Engineer: What surface does this minibinder cover?

Analyst: A stretch of strands and neighbouring loops on the DUF4279 domain-containing protein from Gimesia aquarii, where leucines lie among charged, mostly acidic, side chains. Every structure and binding effect here is computed, not measured.

Engineer: The target sequence is: MNTNYLNTDLDLKSYQEITLLGKHFDKHADLLRCENDDGVWWAVVEDSHSNCNALPTDNINNLLDVIQNLEPDLKAILDTCHVKDFNIGIETGDTHGFNLGIDHATLKRIVDLNFTISFTTYPNCDE

The 66-residue binder starts as: NIDLDDFDFTEEERELLEEAKAIMEAKGESPAAREIVSQQLSYYLYGRYSARREALVKIIKILKRQ

Here is the predicted structure of the unmutated complex.
Amino acid sequence: MNTNYLNTDLDLKSYQEITLLGKHFDKHADLLRCENDDGVWWAVVEDSHSNCNALPTDNINNLLDVIQNLEPDLKAILDTCHVKDFNIGIETGDTHGFNLGIDHATLKRIVDLNFTISFTTYPNCDE
Amino acid sequence: NIDLDDFDFTEEERELLEEAKAIMEAKGESPAAREIVSQQLSYYLYGRYSARREALVKIIKILKRQ
Repeated sequence: MNTNYLNTDLDLKSYQEITLLGKHFDKHADLLRCENDDGVWWAVVEDSHSNCNALPTDNINNLLDVIQNLEPDLKAILDTCHVKDFNIGIETGDTHGFNLGIDHATLKRIVDLNFTISFTTYPNCDE
Repeated sequence: NIDLDDFDFTEEERELLEEAKAIMEAKGESPAAREIVSQQLSYYLYGRYSARREALVKIIKILKRQ
């Protein structure tokens, strides 16, 4: 079974309402969740073309382009988020080592905007 | 293919599955659409078990763009 890159999700969490930011992401990307869960607003966003993107950096940079074009009121909402995380999903195999890198320019963009990166691995499924 | 009967879907998840089925029927259930749904279901439901609602929402968005 081969290890494969699956997806990159932008996870946003805030104690303040973020539905206007969520609507913006639904227009310019794929909003997969935006709701209040026990006092914490949580949005999950993917790039619209994520099923065609082969690399996490493609997804990350497309989402960062949306973020960099935010008007000030939406940027202020984003700035209330105590979680701004790019979660990279990986389907784990058992045959070979798997390498998944993020280039220096993309890392700089992430850091400059105060985002984090995380990884979630999932077991391979048969077929 | 995934056996959907192996999953205990919530009511919301079942509604999302019915929406995806309706879109496929409206678009004529092309082989490409069936392959996309099968791949995304396998990827999201088995690989991202705790995020099944998000996976179903993503599938619907992909299908609407077909």

How do they meet?

Analyst: The binder's third helix lies across target Asp30, Leu32 and Arg33, while its second helix and the following loop reach target Leu6, Tyr122 and Cys125. Each trial is compared with the parent sequence, meaning the best design so far.

Engineer: Might the Y44K/E54I variant be expected to bind more poorly?

Analyst: Yes, far poorer binding is expected, with no reliable pose. Binder Tyr44, in helix 2, only grazes the target, but Glu54, in helix 3, forms a salt bridge with target Arg33. Isoleucine cannot keep that bridge, which may contribute.

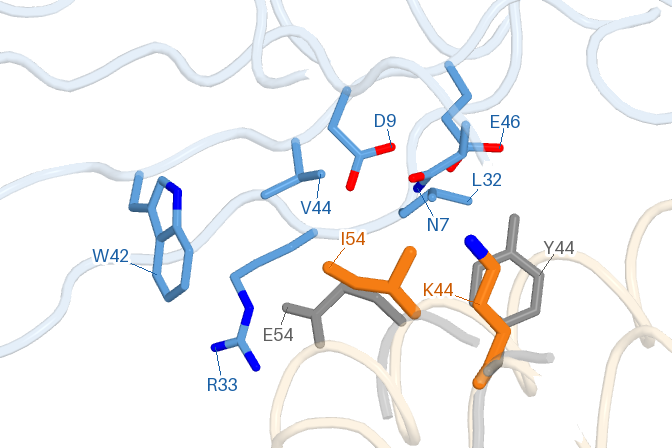
Y44K/E54I is laid onto the parent pose, with old side chains gray, new ones orange, and target residues, including Leu32, Arg33 and Glu46, blue. Here and below, any dashes link polar atoms that lie close in one sampled model; the text goes by what most predictions agree on, which may be fewer bonds.

Engineer: I'm curious whether R48V/E54V/R65T leaves the target bound more firmly.

Analyst: No, much less firmly, by prediction, and the placement is uncertain. In the parent, loop residue Arg48 rests on target Tyr122, while Glu54 and Arg65 of helix 3 pair with target Arg33 and Asp30. Short, neutral replacements would forfeit both charge pairs.

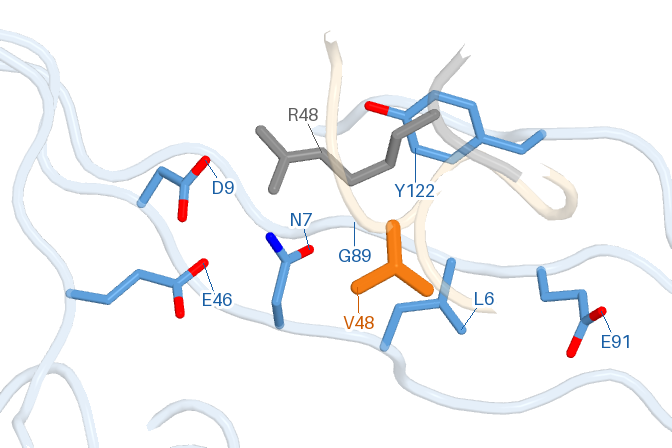
R48V is overlaid on the parent pose near target Leu6 and Tyr122.

Engineer: Tell me what R48L/K61Y does to affinity.

Analyst: It sharply lowers predicted affinity, leaving no dependable pose. Besides changing the loop against target Tyr122, it removes the helix 3 lysine that pairs with target Asp26. Tyrosine lacks that charge, though either substitution could be responsible.

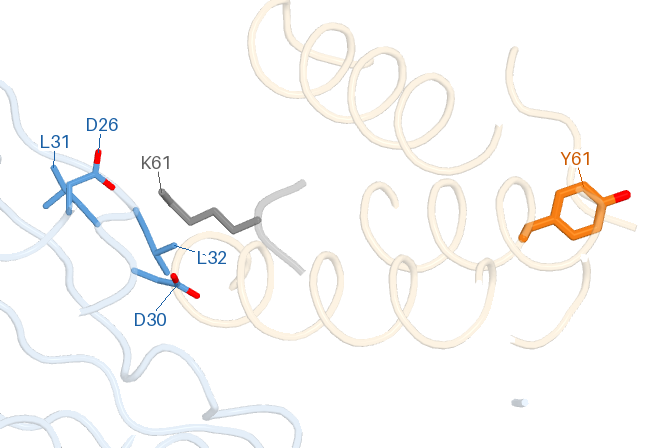
K61Y is overlaid on the parent pose near target Asp26 and Asp30.

Engineer: Should I expect Y46K/R48A/I62M to boost binding?

Analyst: Yes, a boost is predicted, and this becomes the parent sequence. In helix 2, binder position 46 trades contact with target Cys125 for a salt bridge to Glu91, a plausible source of the gain. Binder Ala48 still meets target Tyr122, and Met62, in helix 3, still meets target Asn51. The binder's loop residue Tyr49 now lies against target Leu32 and hydrogen-bonds to Glu46, although binder Lys61 loses some packing.

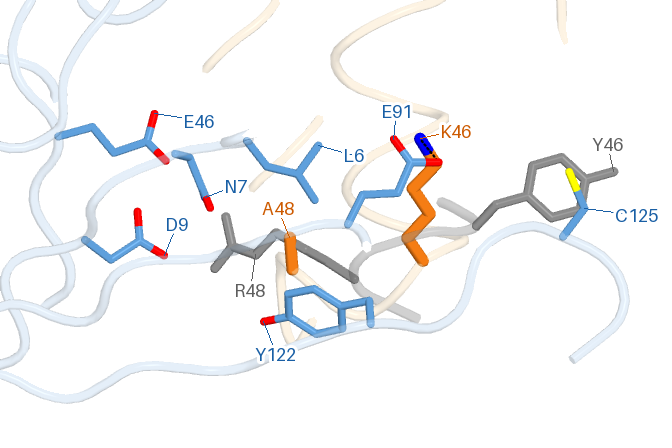
Y46K and R48A appear with target Glu91, Tyr122 and Cys125.

Engineer: Suppose G47S/R53F goes in. What happens to binding?

Analyst: Predicted binding decreases. Binder loop position 47 only brushes target Tyr122 either way. In helix 3, Phe53 leans on target Arg33, removing a repulsion but also a salt bridge to target Glu35. Binder Ala48 and Tyr49 lose packing and Tyr43 loses a hydrogen bond, which may outweigh the new contacts.

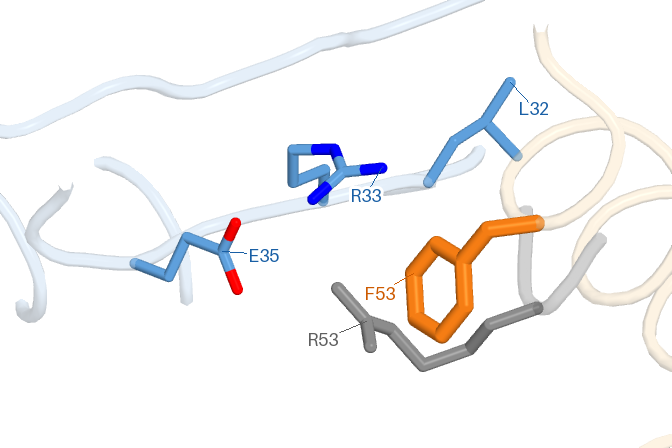
R53F appears with target Leu32, Arg33 and Glu35.

Engineer: Might Y43W/A48I/R65A bind more poorly?

Analyst: Yes, much poorer binding is expected. Binder Trp43, in helix 2, adds contact with target Asn7 but drops the hydrogen bond to the Leu6 backbone, while binder Ile48 newly touches that leucine. Ala65 gives up arginine's links to target Asp30 and Ser48, and binder Lys46 and Tyr49 lose contacts too. The extra bulk apparently cannot compensate.

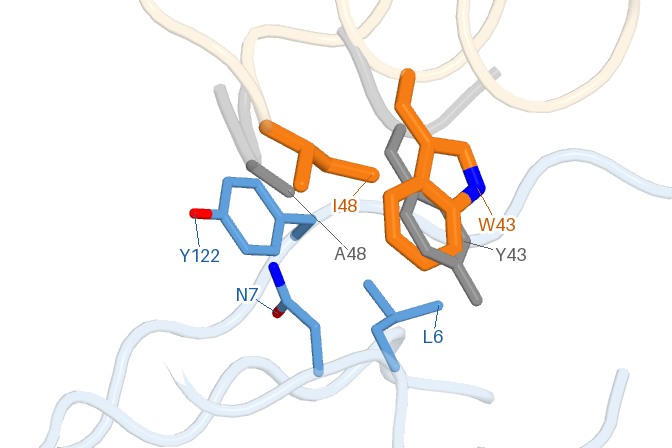
Y43W and A48I appear with target Leu6, Asn7 and Tyr122.

Engineer: Does A48Y/V57I/R65A hold the target more firmly than the parent sequence does?

Analyst: No, far less firmly in the prediction, with no trustworthy pose. The binder side chains facing target Tyr122 and Leu32 both grow, the latter on helix 3, and the bridge to target Asp30 is again removed. Crowding or lost charge could explain it.

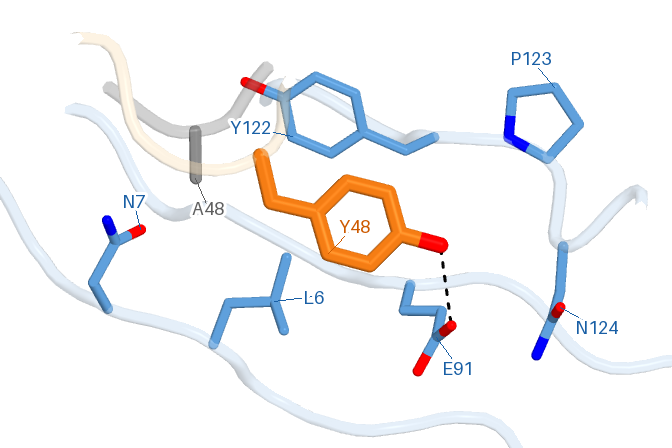
A48Y appears with target Leu6, Glu91 and Tyr122.

Engineer: What does K61S/M62N do to affinity?

Analyst: It greatly lowers computed affinity, and no clear pose emerges. Binder Lys61 engages both the side chain and backbone of target Asp26, while Met62 rests against target Asn51. Serine probably lacks the reach, as well as the charge, to stand in for lysine.

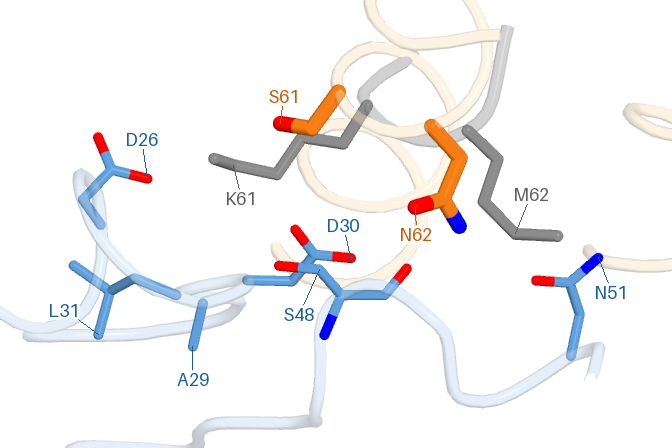
K61S/M62N is overlaid on the parent pose near target Asp26, Asp30 and Asn51.

Engineer: Should I expect a boost from K46E/E54K?

Analyst: No, expect a steep decline. Both charges reverse, breaking the bridges to target Glu91 and Arg33. The binder's new Glu46 merely skims target Cys125, and its Tyr49 loses its contacts. Binder Lys54 finds another partner, target Asp9, but that seems too little in exchange.

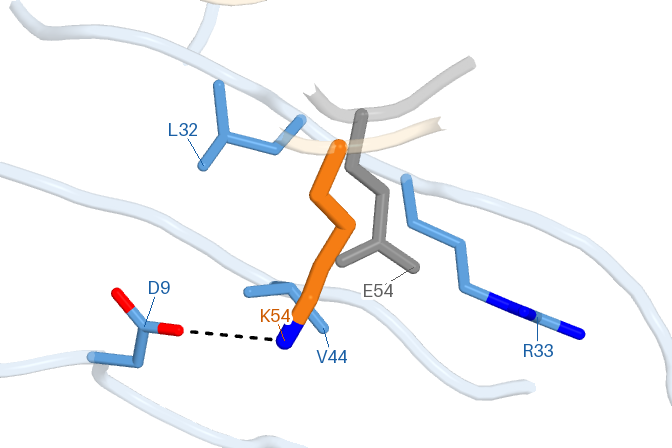
E54K appears with target Asp9, Leu32, Arg33 and Val44.

Engineer: If Q39M/G47A/R65L is introduced, what happens to binding?

Analyst: Modelled binding falls heavily, with no settled pose. Binder Gln39, in helix 2, and Gly47 hardly meet the target. That casts suspicion on losing binder Arg65, since leucine can neither pair with target Asp30 nor offer a side-chain hydrogen bond to the Ser48 backbone.

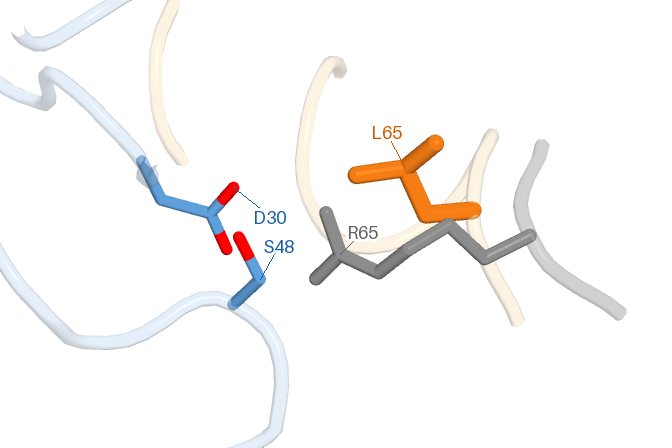
R65L is overlaid on the parent pose near target Asp30 and Ser48.

Engineer: Might K58N/K61Y be expected to weaken binding?

Analyst: Yes, much weaker binding is expected, and the pose is unresolved. Binder Lys58, in helix 3, bridges target Asp30 and Glu46 and hydrogen-bonds to target Ser50 and the Asp47 backbone. With binder Lys61 also gone, this acidic patch presumably lacks enough opposing charge.

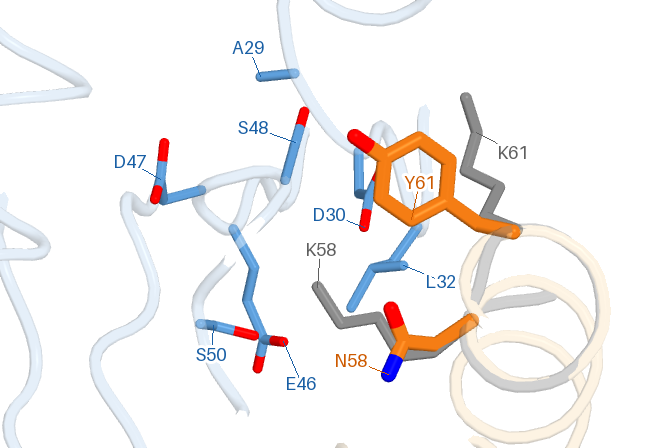
K58N/K61Y is overlaid on the parent pose near target Asp30, Glu46 and Ser50.

Engineer: I'd like to know whether Y49F/A51Y/K58Y gives a firmer hold.

Analyst: No, a far looser one is predicted, without a credible pose. Binder Phe49 lacks the hydroxyl for bonding to target Glu46, and Tyr58 lacks the charge for it, so that acid would lose both partners. Binder loop position 51, previously just brushing target Arg33, also becomes bulky.

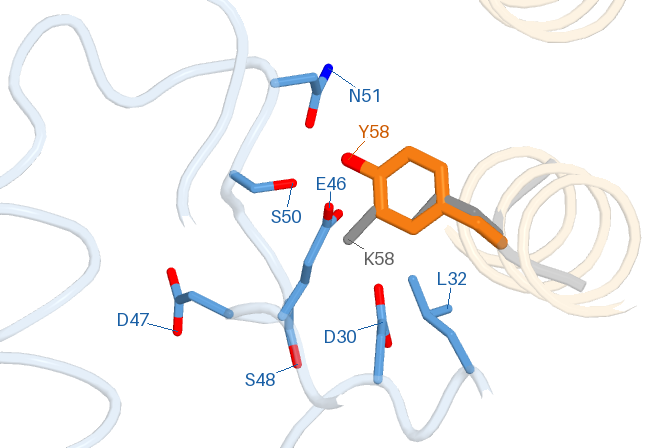
K58Y is overlaid on the parent pose near target Asp30, Leu32 and Glu46.

Engineer: Tell me how R53E/R65I affects affinity.

Analyst: It lowers predicted affinity substantially. Binder Glu53 loses the bridge to target Glu35 and makes no lasting contact, even with Arg33 nearby on the target. Binder Ile65 still touches target Ser48 but has neither of arginine's polar links, suggesting that packing alone is insufficient there.

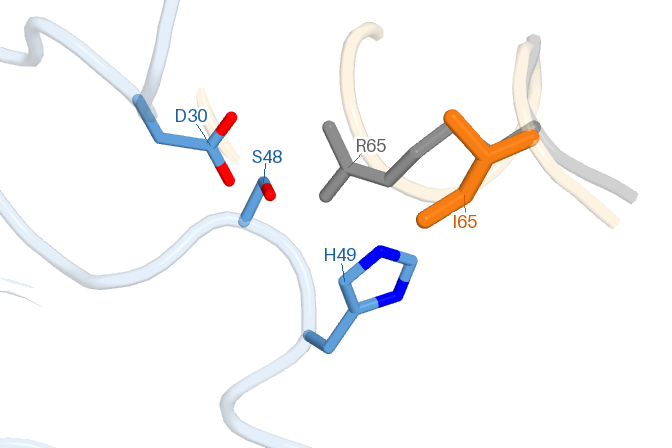
R65I appears with target Asp30, Ser48 and His49.

Engineer: Should R53P/E54D boost binding?

Analyst: No, expect a large decline. Binder Asp54 keeps the bridge to target Arg33, while Pro53 loses touch with the target. Proline can disturb a helix and aspartate has a shorter reach, but the contacts alone don't explain so large a drop.

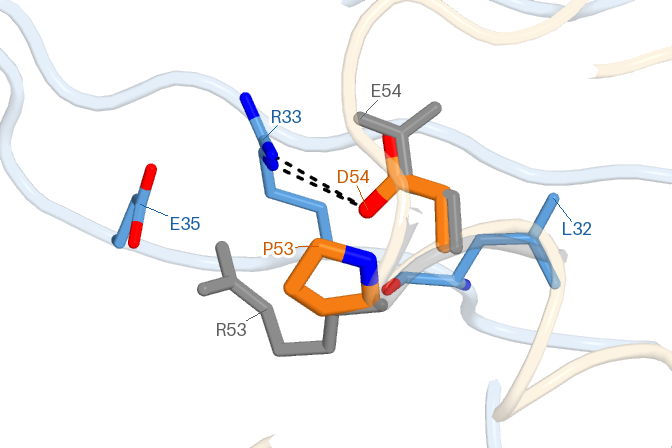
R53P/E54D appears with target Leu32, Arg33 and Glu35.

Engineer: Say I2P/Y43L is introduced. What happens to binding?

Analyst: Predicted binding increases, and both substitutions join the parent sequence. Binder position 2, in a loop, makes no stable contact before or after. Leu43 gives up a hydrogen bond but stays against target Leu6, which binder Lys46 now also touches. A better hydrophobic fit is plausible, though not isolated. Binder Arg53 loses both its bridge to target Glu35 and its proximity to target Arg33, so that bridge looks dispensable.

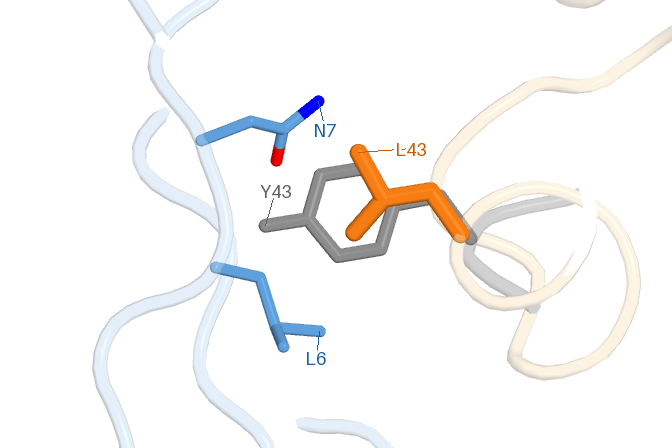
Y43L appears with target Leu6 and Asn7.

Engineer: Might Q40N/V57I bind more poorly?

Analyst: No, it is expected to bind better, and it becomes the parent sequence. Binder position 40, in helix 2, has no persistent contact either way. Ile57 sits on target Leu32 as valine did, and its extra carbon may fill the space better, although binder Gly47 loses a backbone hydrogen bond to target Tyr122. V57I fared badly alongside A48Y/R65A, which shows how little a combination can say about one member.

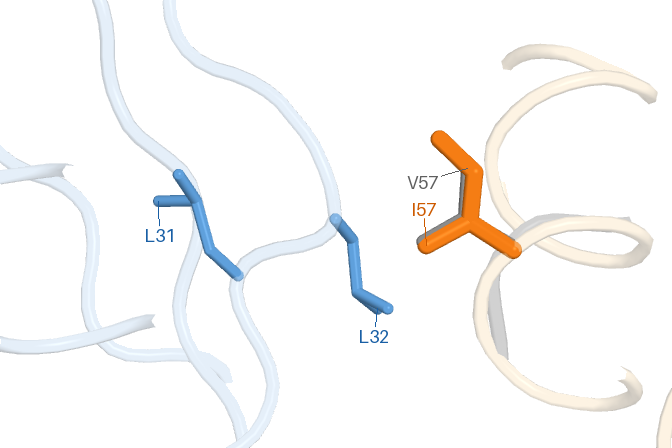
V57I appears with target Leu31 and Leu32.

Engineer: I'm curious whether K58R/M62Q leaves the target more firmly bound.

Analyst: No, much less firmly, according to the prediction. Binder Arg58 keeps all of lysine's partners, and Gln62 hydrogen-bonds to target Asn51 where methionine packed against it. These contacts don't explain the loss.

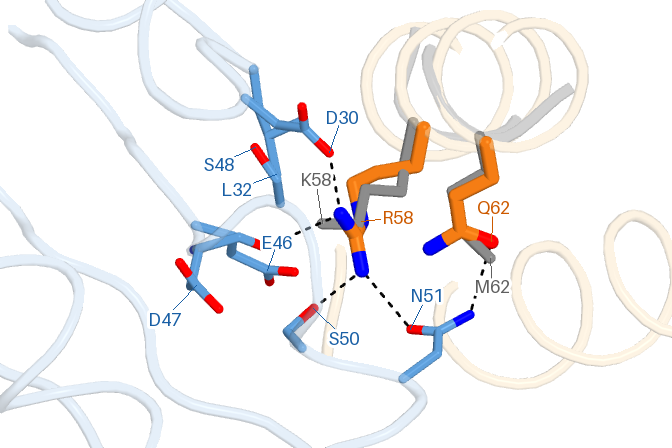
K58R/M62Q appears with target Asp30, Glu46 and Asn51.

Engineer: Which design comes out best overall?

Analyst: The one carrying I2P/Q40N/Y43L/Y46K/R48A/V57I/I62M, which is predicted to bind far better than the start and has a confidently modelled interface.

Its sequence is: NPDLDDFDFTEEERELLEEAKAIMEAKGESPAAREIVSQNLSLYLKGAYSARREALIKIIKMLKRQ

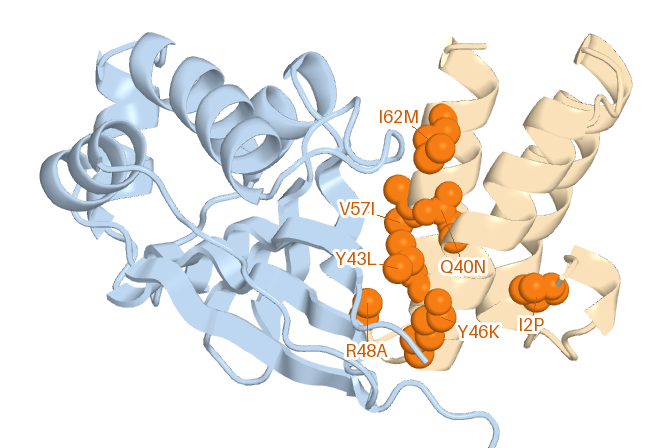
The whole complex shows the target in pale blue and the binder in pale orange, with side chains changed from the start as orange spheres.

Engineer: So what does this target want from a binder?

Analyst: The predictions favor matched charges around compact hydrophobic contacts. On binder helix 3, that means Lys58, Lys61 and Arg65 facing the target's Asp26, Asp30 and Glu46 patch, Glu54 facing target Arg33, and nonpolar Ile57 and Met62 on target Leu32 and Asn51. On helix 2, they favor Leu43 against target Leu6 and Lys46 beside target Glu91. In the binder's loop, small Ala48 fits target Tyr122, Tyr49 offers its hydroxyl to target Glu46, and Ser50 hydrogen-bonds to target Arg33.

Substitutions always come in groups here, so each preference is an inference. Still, the predictions argue against reversing paired charges, putting proline in helix 3, or placing larger hydrophobic groups at binder position 48. Above all, they favor keeping binder Glu54, Lys58, Lys61 and Arg65, since every variant that alters one of them is predicted to bind far worse, even when the charge is preserved.